The target is a transcription elongation factor from Candidatus Verstraetearchaeota, or possibly one domain of it. Its site combines a strand, which offers backbone hydrogen bonds, with a helix bearing both hydrophobic and charged side chains.

The target sequence is: MGGRKRRKIIKKPPKRLPTVFACPNCGNKSISIDVKKEEGRALVRCGVCGIKAEVQISPIEDAVDAYGKFIDDYYHERKLIVAQAGS

The binder is a nanobody, which starts as: EVQLQASGGGLVQAGGSLRLSCAASGRTSDIYPSAWFRQAPGKEREFVTAISSNGRRTSYTDSVKGRFTISRDNAKNTVYLEMNSLKPEDTAVYYCATGPGIFSNLVRLEEWYDYWGQGTQVTVSS

In silico complex, binder last:
């Protein structure tokens, strides 16, 4: 008995305006991301507090993916600092 | 907002050792990646070493690997550079720098850092 196997459709969002994200360091919606797909990386910068980072990305990844990686890196590094500075 | 004071420089014979300190003051509630750069007379300022905020990652320029060690004491808001087996070519003004960021290969770039110390002179005689 045949049934159609549903494929997952990956839809790229339309590009309209530069996207900014919330900054975990200062709380402002001021994170911008420069995706450098040919280099396999993205540059992350907060326009308010100046925090800077670099994350690795695959060819199919975009700014939202880079932001998620930046958030993970940010909390991982700060979590260890808080544990060390506890006294 | 953040002020950095570099110290510990001096005159030392080749093969000797020095320990530089970089003490942060002012708004130090945030702990950032930090680096040492150096500038010899007549040369451009160059990257020496960097350390992540939590101290677990470091980067060194090739000419100092095995001789220099960066470390930090976050309770004292201080970054250190231990320099051993010093050579005349290590003679320079050493600057510490810091700024908001997550450790990556970009820590080697001068423009990555927002706050700079005034420098401390290291002179290595032959």

Residues are numbered sequentially along each chain, not by an antibody scheme. All structures and binding outcomes here are computed predictions, and none comes from an experiment.

At the start, the nanobody's CDR3 loop lies against the target strand around K52, while CDR1 and CDR2 meet the helix between E77 and Q84. Each round makes one mutation in the best design so far.

What happens when CDR3 gains a methyl group through G101A? Computed binding goes down sharply. The glycine only brushes target I51 and K52, yet with alanine the nanobody has no reliable placement. The loop may need glycine's small size or backbone freedom here.

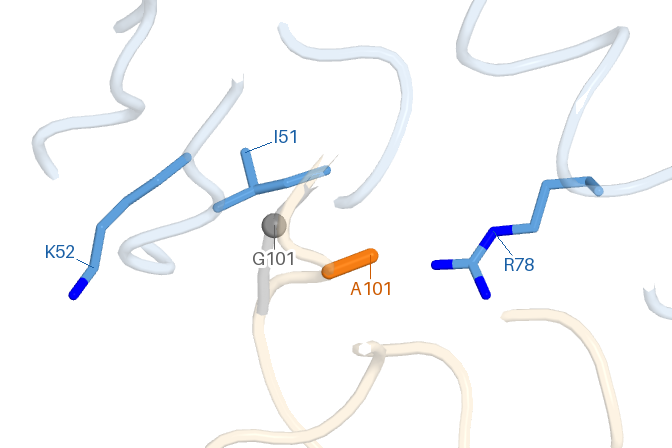
G101A is shown near target I51 and K52, with the old side chain gray, the new one orange and target residues blue. Throughout, dashed lines are the polar contacts of just the one model drawn; the text counts only contacts that most of the models share.

How does the hydrophobic swap N54L fare in CDR2? Predicted binding is greatly reduced. The asparagine rests against target L80 and hydrogen bonds through its backbone to Q84, while the leucine variant has no dependable pose. The contacts do not explain why.

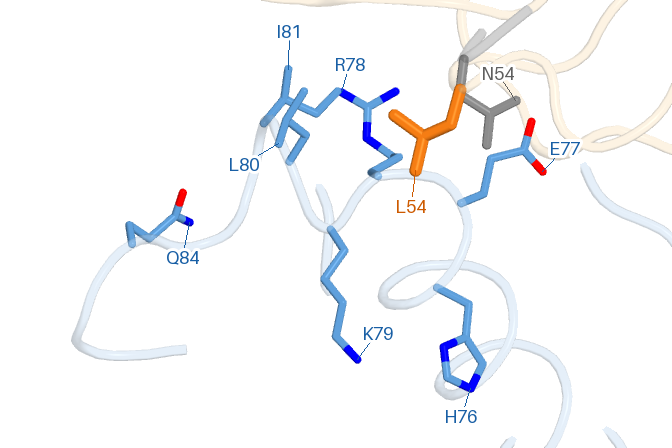
N54L is shown with target E77, L80, I81 and Q84.

Does a long, positive side chain suit CDR2, as in S53R? Computed binding falls steeply. The serine sits against target E77 and I81 and hydrogen bonds to E77. Arginine could in principle pair with that glutamate, but the pose becomes uncertain, perhaps for lack of room.

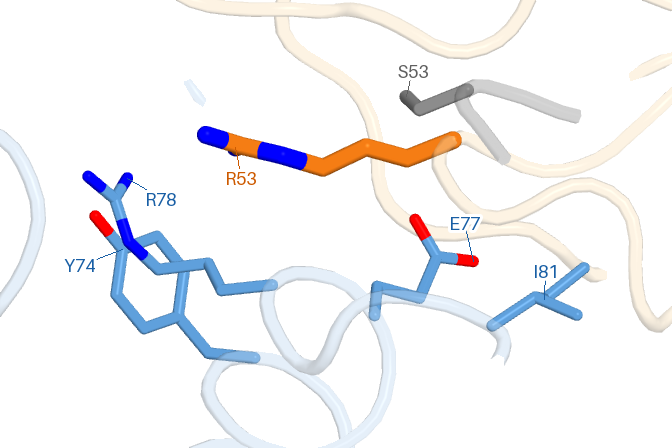
S53R is shown with target Y74, E77, R78 and I81.

What does a smaller aromatic ring do in CDR3, through W112F? Predicted binding is improved, and the mutation is kept. Like tryptophan, phenylalanine lies against target K52 and hydrogen bonds to it through the backbone. Binder L106 gains contact with target L43 and A53, although binder P100 loses one hydrogen bond to K52. The smaller ring may let the loop settle more snugly.

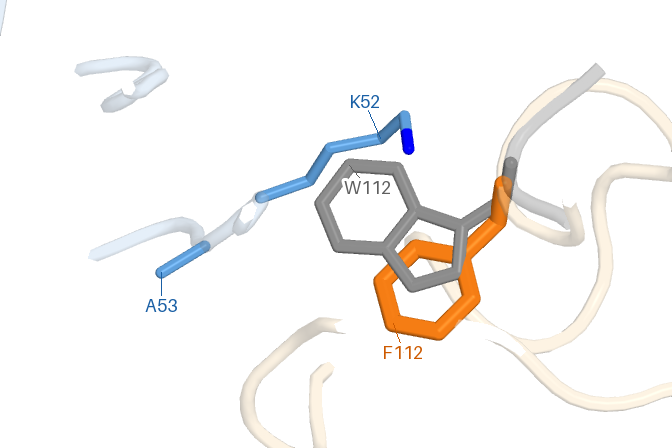
W112F is shown beside target K52 and A53.

And if CDR2 takes a negative charge, with S53E? Computed binding drops far below that of the best design so far. The serine's contacts with target E77 and I81 give way to an unreliable pose. Repulsion from E77 may contribute, but since both charges fare badly, size is the likelier shared cause.

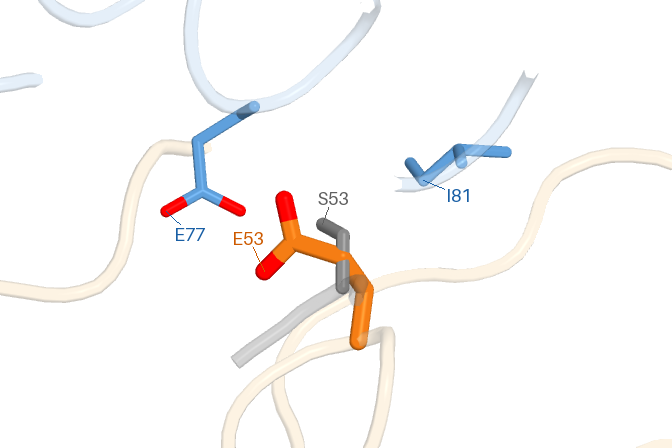
S53E is shown beside target E77 and I81.

What follows from replacing a CDR1 proline, in P33V? Computed binding goes up, and V33 is carried forward with F112. The proline grazes target E77, and valine makes no lasting target contact. However, binder I31 now also meets target Y74, E77 and R78, while binder S53 loses its hold on E77. The gain therefore seems indirect, perhaps because removing proline's ring lets CDR1 fit the helix better.

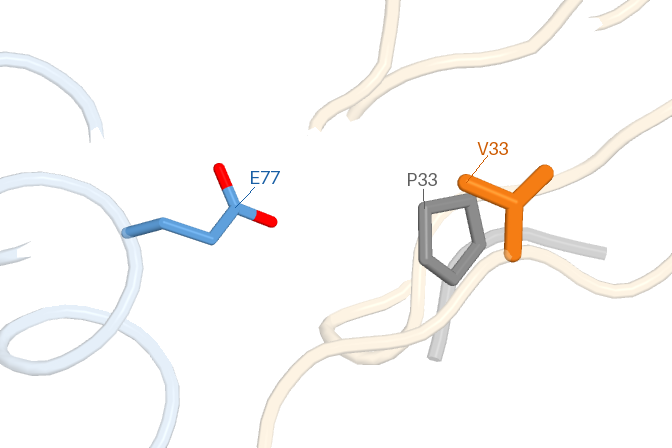
P33V is shown with target E77.

What about the CDR3 proline, changed by P100A? Predicted binding is essentially unchanged, so proline stays. Alanine gives up contact with target G50 and I51, but keeps the backbone pairing with K52 and adds another hydrogen bond to it. Binder D30 and I31 gain contacts with target R78 and I51, respectively, so gains and losses may cancel.

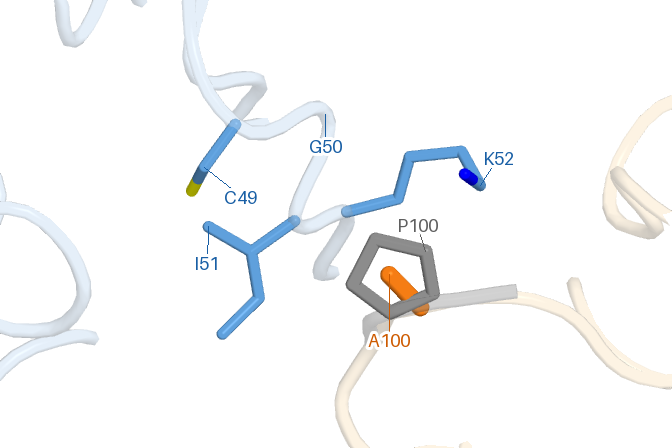
P100A is shown with target C49, G50, I51 and K52.

Does adding a positive charge to CDR2 with N54K matter? Computed binding holds about level, and the mutation is not kept. The asparagine now hydrogen bonds to target E77 and Q84, whereas lysine merely skims L80 and Q84. Those hydrogen bonds appear to contribute little overall.

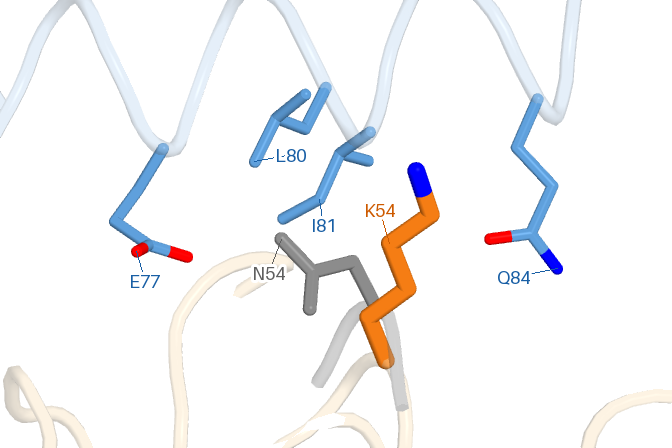
N54K is shown near target E77, L80, I81 and Q84.

How does CDR3 respond to the aromatic swap I102Y? Predicted binding is severely reduced. The isoleucine bridges both parts of the site, pairing its backbone with target K52 and nestling among A53, F70, D73 and Y74. Tyrosine yields no trustworthy pose, probably because its ring is too large for that space.

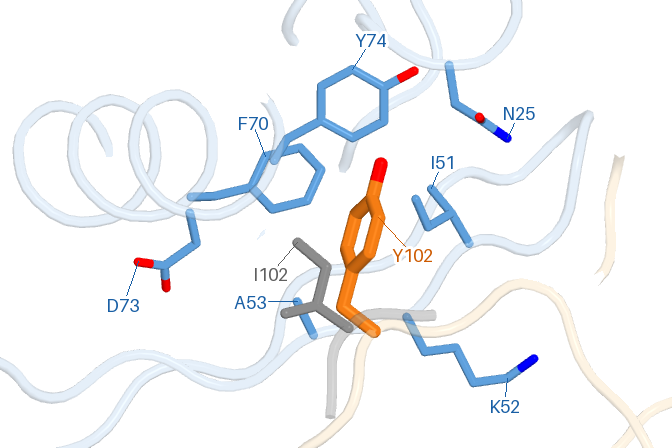
I102Y is laid onto the earlier design's pose, among target K52, A53, F70, D73 and Y74.

What comes of making CDR1 more hydrophobic with S29I? Computed binding goes down a long way. The serine hydrogen bonds to target N25, while isoleucine finds no stable partner. The pose shifts, and despite some new hydrogen bonds, binder I31 loses contact with target Y74 and E77. The serine may help hold CDR1 in position.

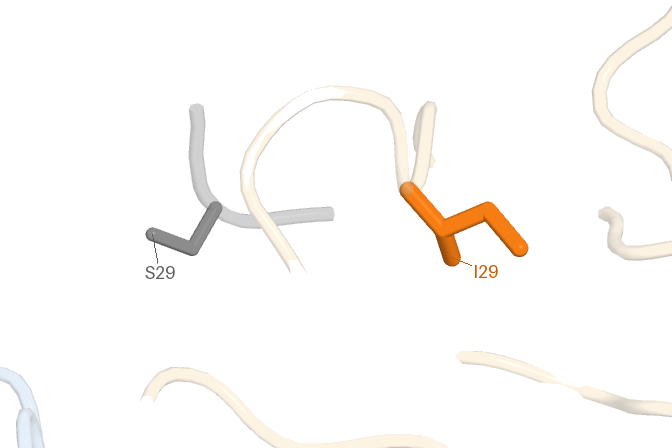
S29I is shown with the old binder laid onto the new pose and no target residue close enough to draw.

Can CDR2 make use of an aromatic ring, through S52Y? Predicted binding is much reduced. The serine makes only glancing contact with target E77, and the tyrosine variant cannot be placed with confidence. Its bulk may disturb the loop or crowd the helix.

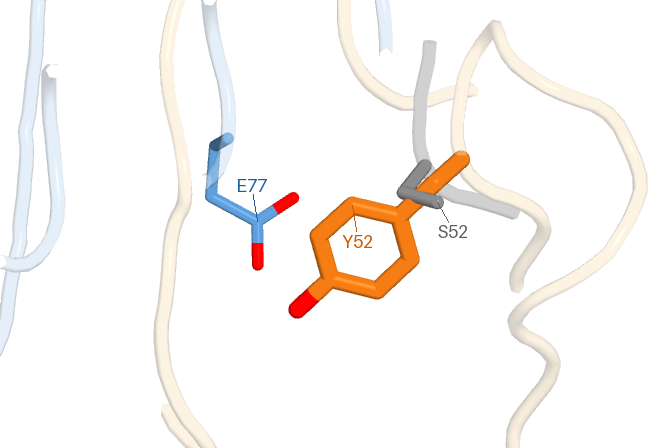
S52Y is shown beside target E77.

What if CDR1 trades a charge for a ring, in D30F? Computed binding stays about the same, and aspartate is retained. Its salt bridge with target R78 is replaced by phenylalanine resting against that arginine. Both acids and aromatic rings can partner arginine, which may explain the even exchange.

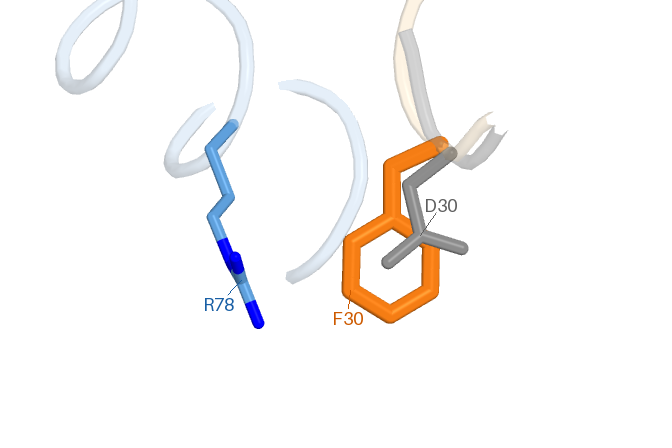
D30F is shown beside target R78.

What is the effect of removing a CDR3 side chain with L106G? Predicted binding is reduced. The leucine covers target L43, A53 and E54, whereas glycine hardly reaches E54. Binder R56 also loses contact with target L80. The cost probably comes from uncovering a hydrophobic patch on the strands.

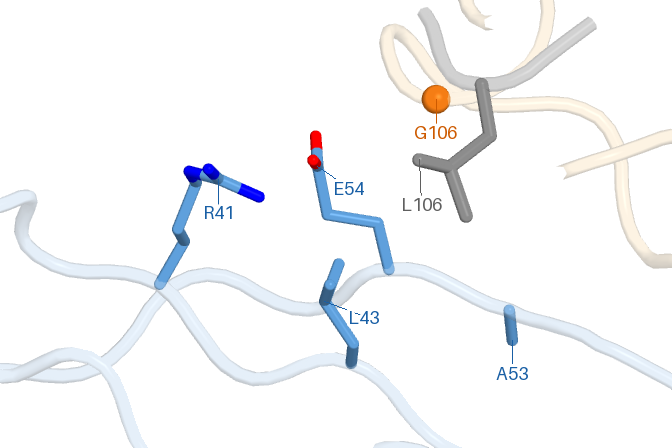
L106G is shown with target R41, L43, A53 and E54.

How does an acid fare in CDR1, introduced by I31E? Computed binding plunges. The isoleucine fits among target Y74, E77, R78 and I81, and the glutamate variant has no convincing pose. Despite the positive R78, this stretch of helix seems to favor nonpolar packing, and E77 could repel an acid.

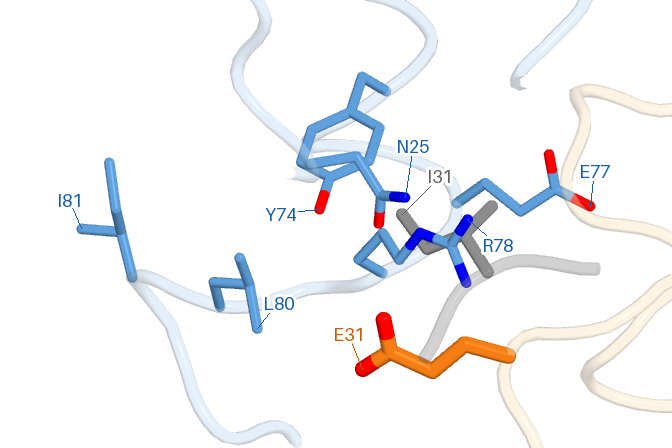
I31E is shown among target Y74, E77, R78 and I81.

Does a branched side chain in CDR3 make a difference, with P100I? Predicted binding is about unchanged, so the best design so far stands. Isoleucine reproduces proline's contacts with target G50 and I51 and its backbone pairing with K52, though CDR2 loses contacts with E77 and L80. Proline, alanine and isoleucine all keep that pairing, suggesting that the backbone matters most here.

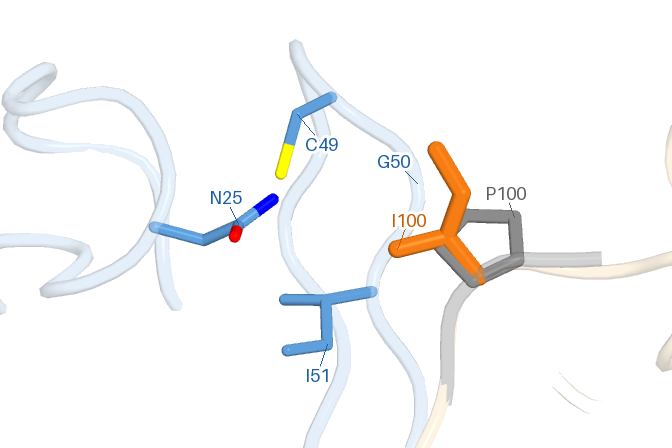
P100I is shown with target N25, C49, G50 and I51.

What happens with the smaller, uncharged CDR1 mutation I31T? Computed binding goes down. Threonine keeps isoleucine's contact with target Y74 but not those with E77, R78 and I81, and binder N54 loses its hydrogen bonds to the helix. Together with the glutamate result, this points to a need for a sizeable hydrophobic side chain.

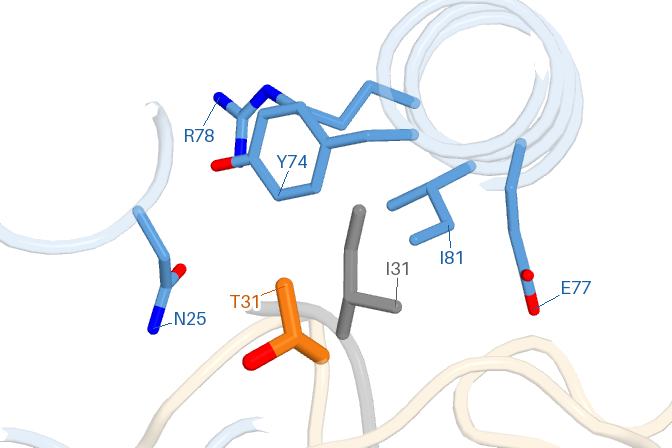
I31T is shown among target Y74, E77, R78 and I81.

How does N54L fare in CDR2 of the best design so far? Predicted binding is improved, and the mutation is kept. The asparagine's hydrogen bonds to target E77 and Q84 are exchanged for contact with L80 and I81, natural hydrophobic partners for leucine. The same mutation fares badly in the starting design, which lacks W112F and P33V. These may position CDR2 to use the leucine, though their separate roles in that reversal are untested.

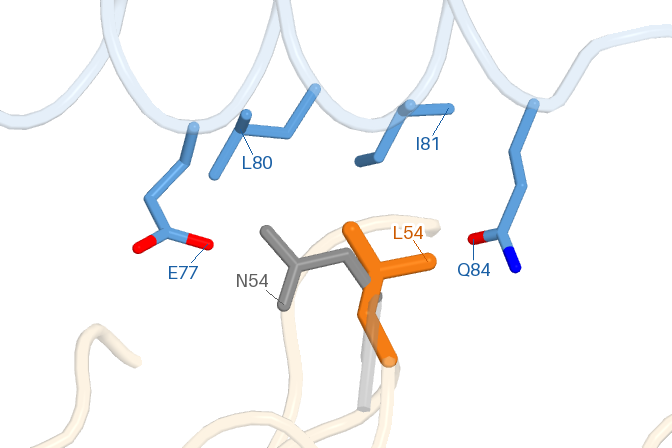
N54L is shown beside target E77, L80, I81 and Q84.

And what does leucine do in CDR3, through S104L? Computed binding goes down heavily. The serine lies against target E54, and with leucine the pose is no longer reliable. A larger, oily side chain probably fits poorly beside that charged residue.

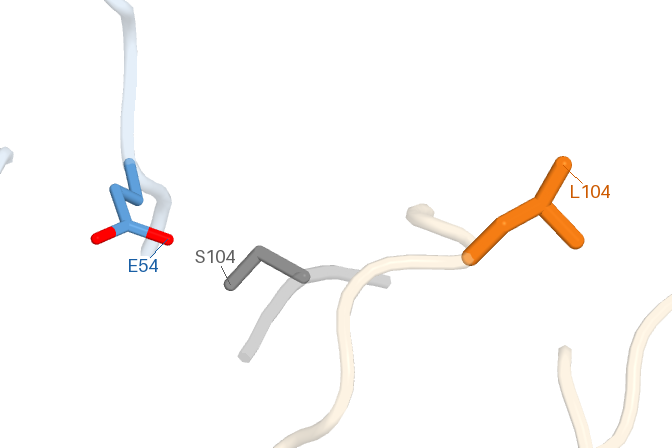
S104L is laid onto the earlier design's pose, beside target E54.

The best design overall carries P33V, N54L and W112F. Its predicted binding is greatly improved over the start, and its interface is modelled with confidence.

Its sequence is: EVQLQASGGGLVQAGGSLRLSCAASGRTSDIYVSAWFRQAPGKEREFVTAISSLGRRTSYTDSVKGRFTISRDNAKNTVYLEMNSLKPEDTAVYYCATGPGIFSNLVRLEEFYDYWGQGTQVTVSS

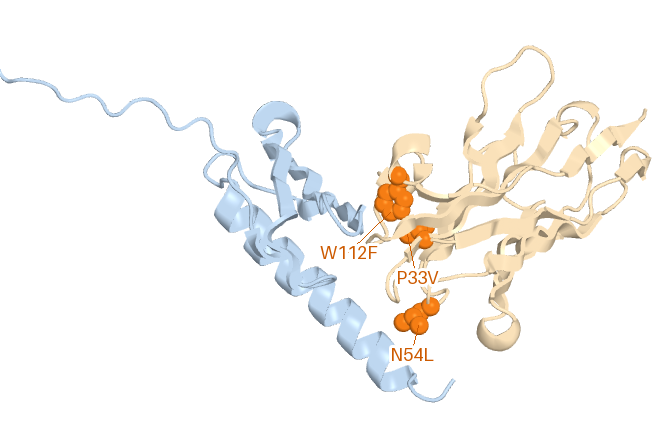
The whole final complex is shown with the target pale blue, the binder pale orange and the side chains that differ from the start as orange spheres.

The predictions favor a binder that holds strand and helix together. Along the strand, the backbones of binder P100 and I102 pair with target K52, which also meets binder F112 and forms a salt bridge with binder D114. In the binder, position 102 favors isoleucine over tyrosine, 106 favors leucine over glycine, and 112 favors phenylalanine over tryptophan.

On the helix, the predictions favor hydrophobic side chains: binder I31 among target Y74, E77, R78 and I81 and, once V33 and F112 are present, binder L54 against target L80 and I81. Binder position 30 accepts either an acid or an aromatic ring beside target R78, and position 100 tolerates several nonpolar side chains.

The changes to avoid, by these predictions, are enlarging the binder's small residues S29, S52, S53, G101 and S104, making I31 polar, putting a large ring at I102, or stripping the side chain from L106.